# Reading a Binder Interface on a Nucleotidyltransferase Domain

The target is a polymerase beta nucleotidyltransferase domain-containing protein from Bacteroidota. The site spans a helix running from about Pro51 to Glu66, a strand from Asp74 to Glu77, and nearby loops and helical turns.

Target sequence: MQLLQTHINQLTQACRAHQVEELYAFGSILTDKFTDESDVDLIVSIEANDPMDYAEHYFELKFEIERILDRGIDLLEAKAVKNPLFEKVVNQEKRVVYAKENKRVA

The starting design is a 90-residue minibinder that meets the site mainly through its third and fourth helices.

Starting sequence: MNFPEYTIEELKRMARELVSDPELAEELYDFLEENEEEAEKDPFIQFMVLSIGALLIERGKKGMGRKKFRRILREARRPIKRYARIRDYQ

Computed backbone of the complex, before any changes:
Amino acid sequence: MQLLQTHINQLTQACRAHQVEELYAFGSILTDKFTDESDVDLIVSIEANDPMDYAEHYFELKFEIERILDRGIDLLEAKAVKNPLFEKVVNQEKRVVYAKENKRVA
Amino acid sequence: MNFPEYTIEELKRMARELVSDPELAEELYDFLEENEEEAEKDPFIQFMVLSIGALLIERGKKGMGRKKFRRILREARRPIKRYARIRDYQ
């Protein structure tokens, strides 16, 4: 988790630039098994107006985070992670990296 | 142009017709073809494949650089495989 915290300002700016609602870390980066050669596992929710806009934000975000962290990442869309057993495991261990403030209903 | 109006088969034809670099056009065609069966089974994989296809057709029509085009194609395959494994996680 230290790696993400070291770069948190750059990561926050990248998320804001690409319409990210939430970004989570999971997997080895949260454990003692994380090394300098480990990929970083992230889950993202991106608010996009159409599919092409989504794809552009997804890849631009992925490439920017890889530059910030100087390593490969596995960037997963939250809506694609729907297996109940996998989702339960991830929800128990995941840690927030970025969360956009949700607007409240009037 | 509304993205939901196109099928993967239509995007395969558009890749060959509209992407200005013929090598990149064929690489995109192959990406769309190799993922077509899995996309029929999974609505989110379908969304991802169609979204990537639309993006690369539009940017390839305008002459996107080869390195970035190929990077997107290469990096797209990994999450698609991961989503299929997560779907079947036990």

All structures and affinity changes here are computed and would need experiments to confirm them. Each trial edits the binder and is compared with the baseline, the best design up to that point.

## 1. E5P

What does E5P do in the binder's N-terminal loop?

It is expected to enhance affinity and becomes the baseline. Neither side chain holds a steady target contact. Elsewhere, binder Ala54 replaces Leu55 against target Met52, and binder Ser51 loses a hydrogen bond. Proline may stiffen the loop, but the contacts do not explain the gain.

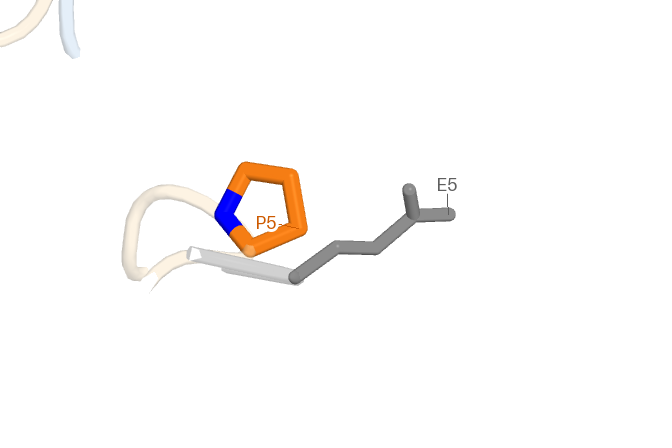
E5P has no target residue near enough to draw; close-ups show old side chains in gray, new ones in orange and target residues in blue. The close-ups each come from a single predicted structure, whose polar contacts are dashed; the description keeps to bonds found in a majority of the models.

## 2. I86L

How does I86L, late in helix 4, fare?

Affinity is expected to fall, so isoleucine stays. Leucine still meets target Phe86 and Asn83 but loses Val81, and binder Arg87 loses its backbone hydrogen bond to Asn83. Isoleucine's branching probably fits this patch better.

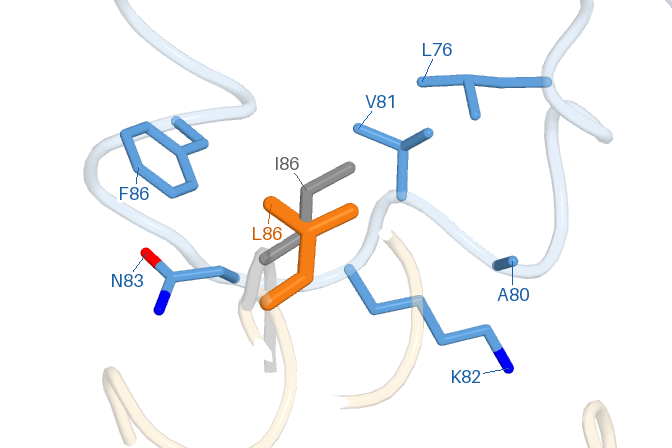
I86L beside target Val81, Asn83 and Phe86.

## 3. R87P

What follows from R87P at the end of helix 4?

A large reduction in affinity is expected, and the edit is dropped. Arginine's backbone hydrogen bond to target Asn83 disappears, and binder Tyr89 leaves target Phe86. Proline, rigid and lacking an amide hydrogen, probably disturbs the backbone here.

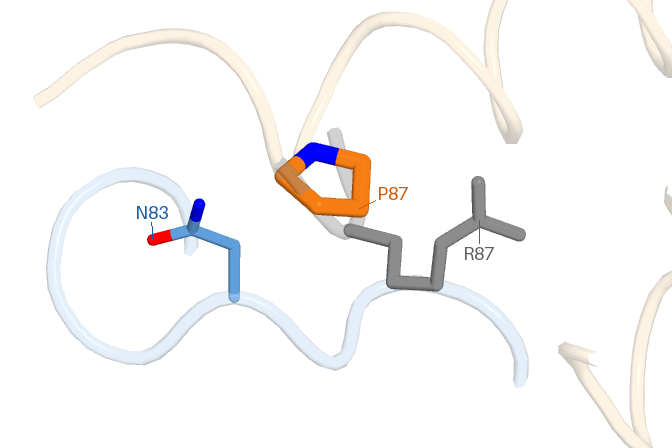
R87P beside target Asn83.

## 4. F44L/L55F/R59K/I72S

What happens with F44L/L55F/R59K/I72S, across helices 3 and 4?

The set is expected to reduce affinity sharply and is discarded. No reliable binding arrangement emerges. The original residues covered target Glu77 and Ala80 (from position 44), Ala55 and Glu56 (55), Glu56 by salt bridge (59), and Phe59 and Phe63 (72). No single edit can be blamed.

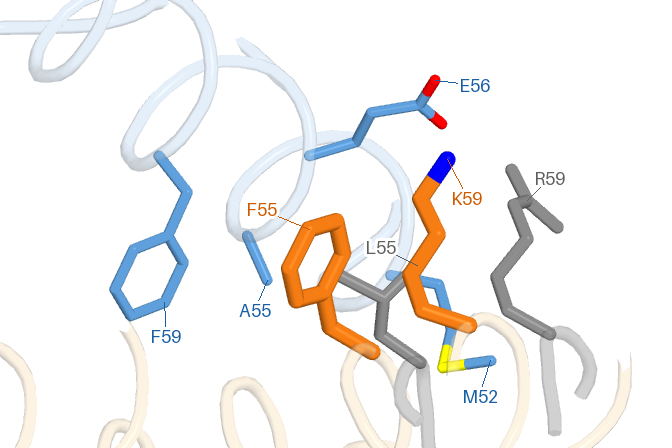
L55F/R59K beside target Met52, Ala55, Glu56 and Phe59.

## 5. F44V/F47L/R78V/R87E

How does F44V/F47L/R78V/R87E compare with the baseline?

Its expected affinity is far lower, so it is set aside. In helix 3, Val44 loses target Glu77, and Leu47 loses Pro51 and Tyr54. In helix 4, Val78 gives up salt bridges to target Asp39 and Asp74, while Glu87 only grazes Asn83. Smaller side chains may leave gaps, but the effects are entangled.

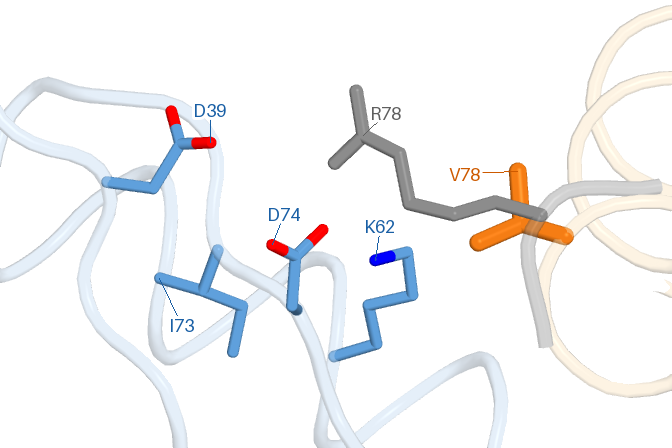
R78V beside target Asp39, Lys62, Ile73 and Asp74.

## 6. A54L

What is the effect of A54L in helix 3?

Expected affinity is essentially unchanged, and alanine stays. Both side chains rest on target Met52, so extra bulk seems to add little, even though binder Asn2 gains contact with target Asn49.

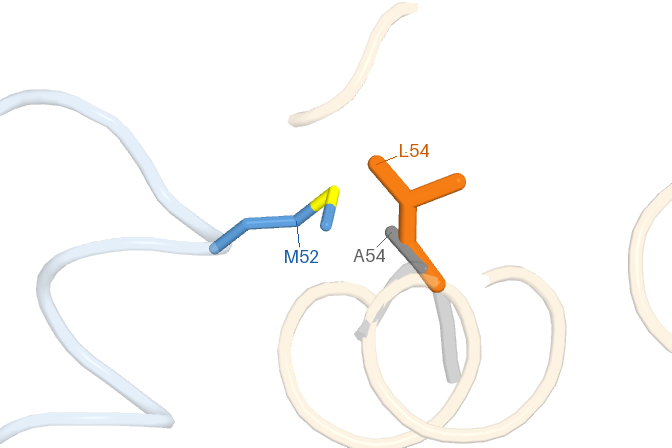
A54L beside target Met52.

## 7. R78K

Does R78K in helix 4 change anything?

It is expected to leave affinity about level and is not kept. Arginine forms salt bridges with target Asp39 and Asp74, whereas lysine makes no lasting contact. Those bridges apparently contribute little overall, perhaps because arginine also sits near the positive target Lys62.

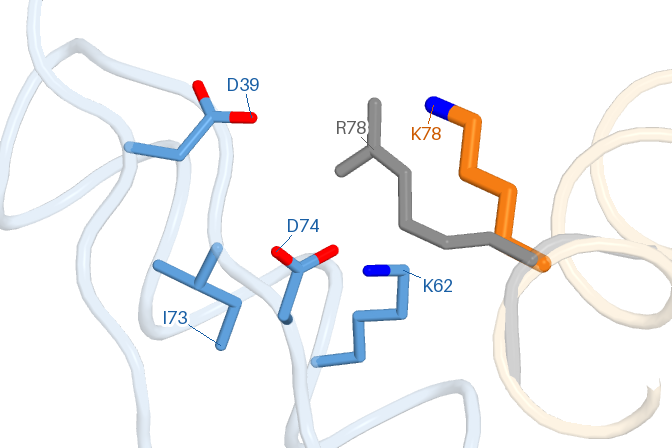
R78K beside target Asp39, Lys62, Ile73 and Asp74.

## 8. E75L

What does E75L do midway along helix 4?

It is expected to reduce affinity greatly, so glutamate remains. Glu75 lies against target Lys62 and Phe63, forming a salt bridge with Lys62 despite nearby Glu66. With leucine, the complex cannot be modelled confidently. This charged patch probably needs a polar partner.

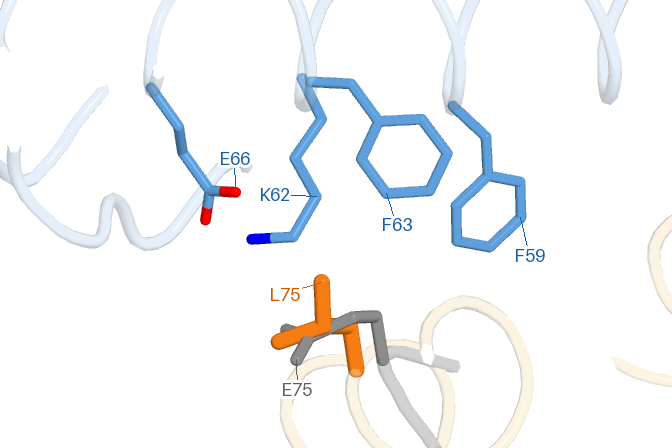
E75L beside target Phe59, Lys62, Phe63 and Glu66.

## 9. I52T

How does I52T in helix 3 turn out?

Affinity is expected to rise, and this becomes the baseline. Threonine keeps isoleucine's contact with target Phe59, and binder Met48 now reaches that ring too. The smaller side chain may let the helix settle more snugly.

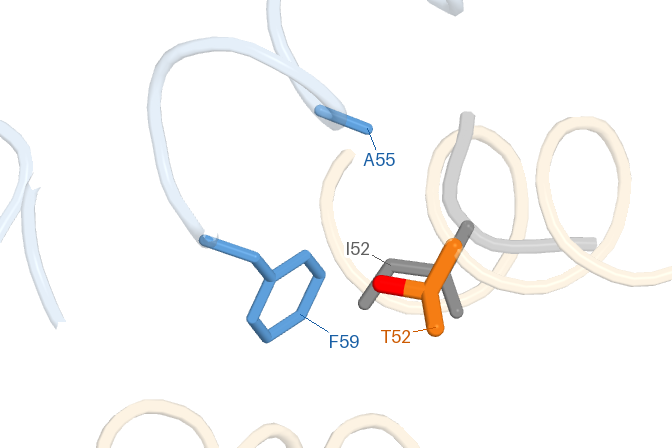
I52T beside target Ala55 and Phe59.

## 10. Y83M

What comes of Y83M in helix 4?

A steep drop in affinity is expected, so tyrosine stays. Tyrosine covers target Leu76 and Ala80 and hydrogen-bonds to the Glu77 backbone; methionine keeps only Ala80. Binder Met48 and Ile86 lose contacts too, suggesting that the ring and hydroxyl anchor the wider interface.

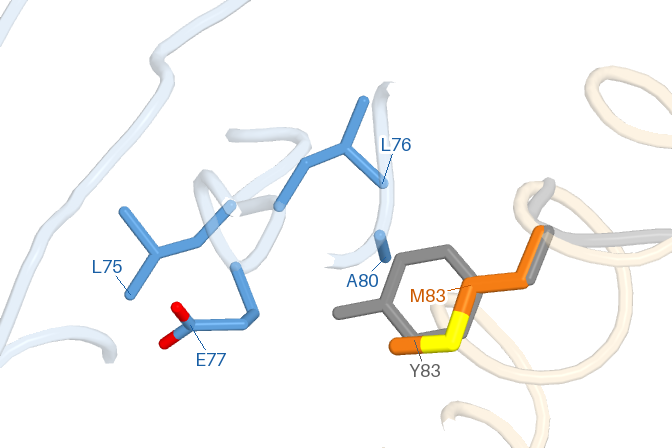
Y83M beside target Leu76, Glu77 and Ala80.

## 11. S20P/E37P/S51A/Y83L

What is the result of S20P/E37P/S51A/Y83L?

The combination is expected to reduce affinity and is dropped. Positions 20 and 37 make no steady target contact, and Ala51 touches target Pro51 as serine did. Leu83 retains target Leu76 and Ala80 but cannot hydrogen-bond to Glu77 as tyrosine does. That echoes trial 10, though the other edits may contribute.

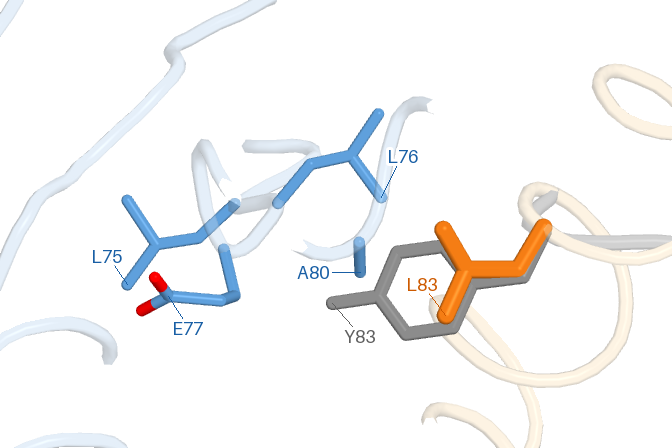
Y83L beside target Leu76, Glu77 and Ala80.

## 12. R82E

How does the charge reversal R82E in helix 4 fare?

Expected affinity falls heavily, and the baseline stands. Arginine pairs with target Asp41 and Asp74 and leans on Leu76. Glutamate yields no dependable model of the complex, plausibly because those aspartates repel it.

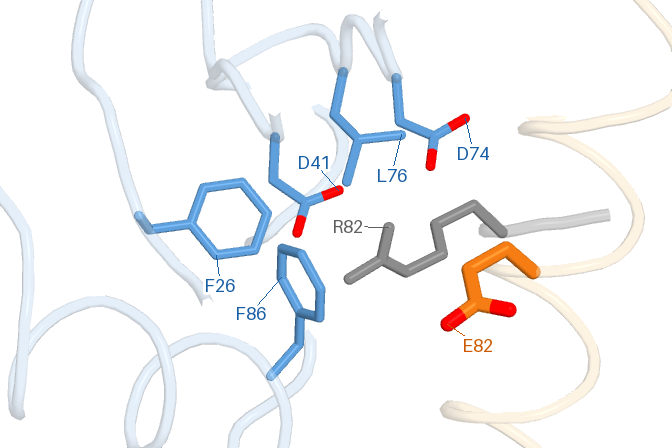
R82E beside target Asp41, Asp74 and Leu76.

## 13. M48F/E75D/P79T/R82Q

What does M48F/E75D/P79T/R82Q do across helices 3 and 4?

It is expected to enhance affinity, and the whole set enters the baseline. Phe48, like methionine, lies against target Tyr58 and Phe59. Asp75 loses target Phe63 but keeps the Lys62 salt bridge. Thr79 hydrogen-bonds to target Tyr58, which proline only brushed. Gln82 trades salt bridges for a hydrogen bond to target Asp74, so a positive charge seems unnecessary there.

Aromatic packing and removing a helical proline could both help, but no edit is isolated.

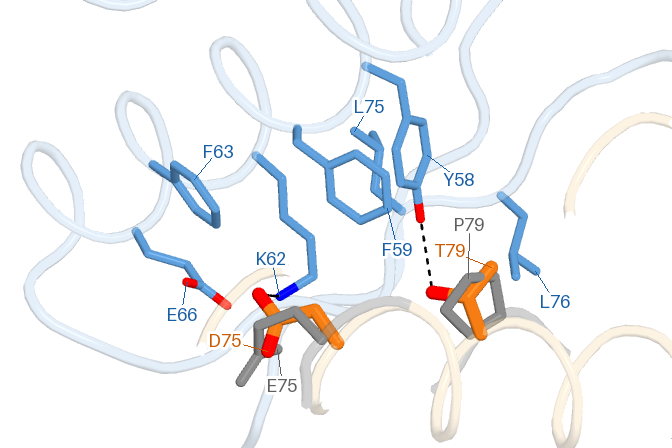
E75D/P79T beside target Tyr58, Lys62, Phe63 and Glu66.

## 14. F44V/I72V/Y83K/Y89H

Where does F44V/I72V/Y83K/Y89H leave the design?

Affinity is expected to be much weaker, and none is kept. Val44 loses target Glu77 and Lys79, while Val72 retains Phe59 and Phe63. Lys83 exchanges tyrosine's packing and hydrogen bond for a salt bridge to target Glu77, and His89 loses Leu85 and Phe86. The lost aromatic packing is a plausible shared cause.

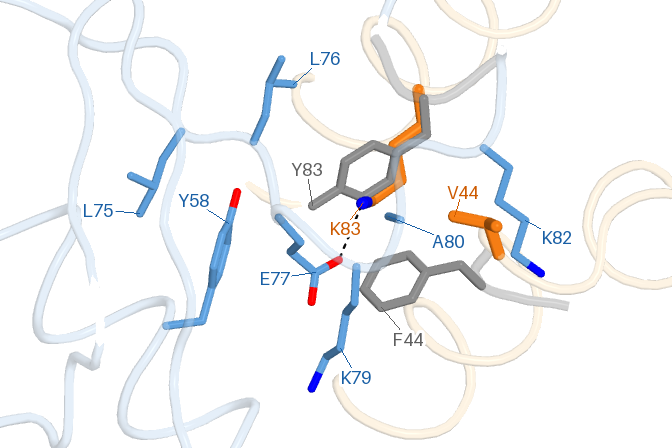
F44V/Y83K beside target Leu76, Glu77, Lys79 and Ala80.

## 15. R71K

What is the effect of R71K in helix 4?

Little change in affinity is expected, so arginine remains. Lysine preserves the contact with target Phe63 and the salt bridge to Glu66, though it comes near Lys62. Either long, positive side chain seems adequate.

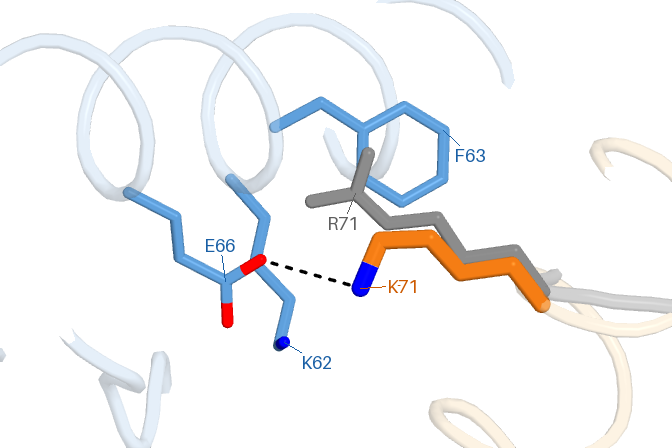
R71K beside target Lys62, Phe63 and Glu66.

## 16. Q82N

What happens when Q82N shortens this helix 4 side chain?

Expected affinity holds roughly steady, and glutamine stays. Asparagine keeps the hydrogen bond to target Asp74 but no longer reaches Leu76, suggesting that this packing is dispensable.

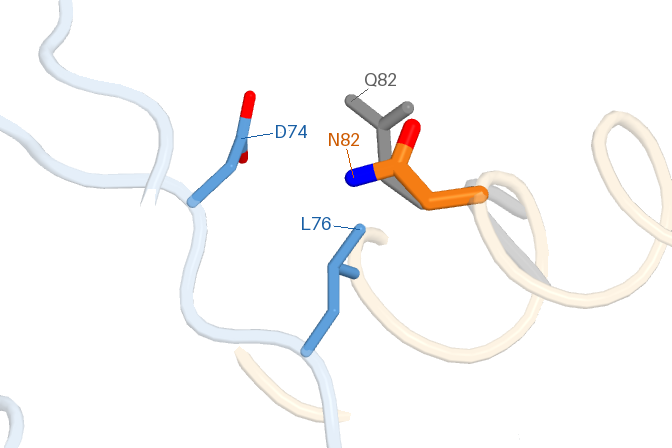
Q82N beside target Asp74 and Leu76.

## 17. Y89L

How does Y89L in the C-terminal loop compare?

It is expected to bind about as well and is not adopted. Leucine loses target Leu85 but keeps Phe86 and the backbone hydrogen bond to Asn83, while binder Tyr83 gains target Val81. An aromatic ring appears optional here.

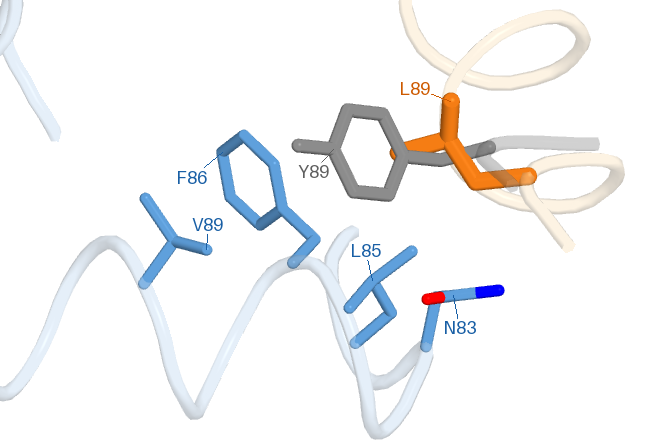
Y89L beside target Asn83, Leu85 and Phe86.

## 18. F44E/A54F/D75K/R78N

What results from F44E/A54F/D75K/R78N?

The set is expected to reduce affinity, so the baseline is unchanged. Glu44 loses target Glu77 but pairs with Lys82, and Phe54 stays on Met52. Lys75 switches its salt bridge from target Lys62 to Glu66, while Asn78 loses Asp39 and Asp74. The new charge pairs apparently fail to compensate, though no single cause is established.

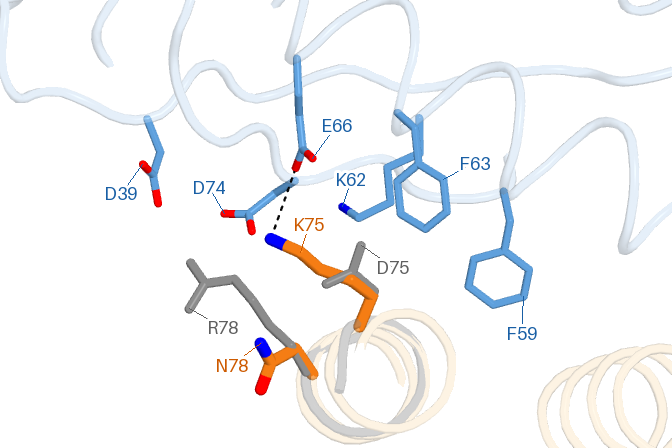
D75K/R78N beside target Asp39, Lys62, Glu66 and Asp74.

## The resulting design

The best design comes from trial 13 and carries E5P/M48F/I52T/E75D/P79T/R82Q. Its modelled interface is confident, and its expected affinity is far above that of the start.

Final sequence: MNFPPYTIEELKRMARELVSDPELAEELYDFLEENEEEAEKDPFIQFFVLSTGALLIERGKKGMGRKKFRRILRDARRTIKQYARIRDYQ

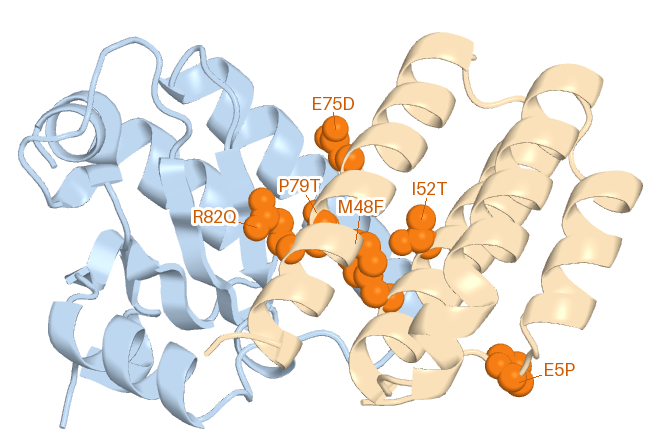
The final complex, with the target pale blue, the binder pale orange and side chains that differ from the start as orange spheres.

## What this target wants

The predictions favor close packing around target Tyr58, Phe59 and Phe63, supplied by binder Phe48, a compact Thr52 and Ile72, with Thr79 hydrogen-bonding to Tyr58. They also favor binder Tyr83 against the target strand, Ile86 beside target Phe86, and proline at binder position 5. Binder Phe44 and Phe47 look worth keeping, although they change only within groups of edits.

Among the binder's polar positions, the models favor an acid at 75 facing target Lys62 and accept a neutral amide at 82 facing Asp74. Positions 54, 71, 78 and 89 tolerate the single replacements tried. The predictions argue against leucine at 75 or 86, an acid at 82, replacing Tyr83, and proline at 87, where the backbone meets target Asn83.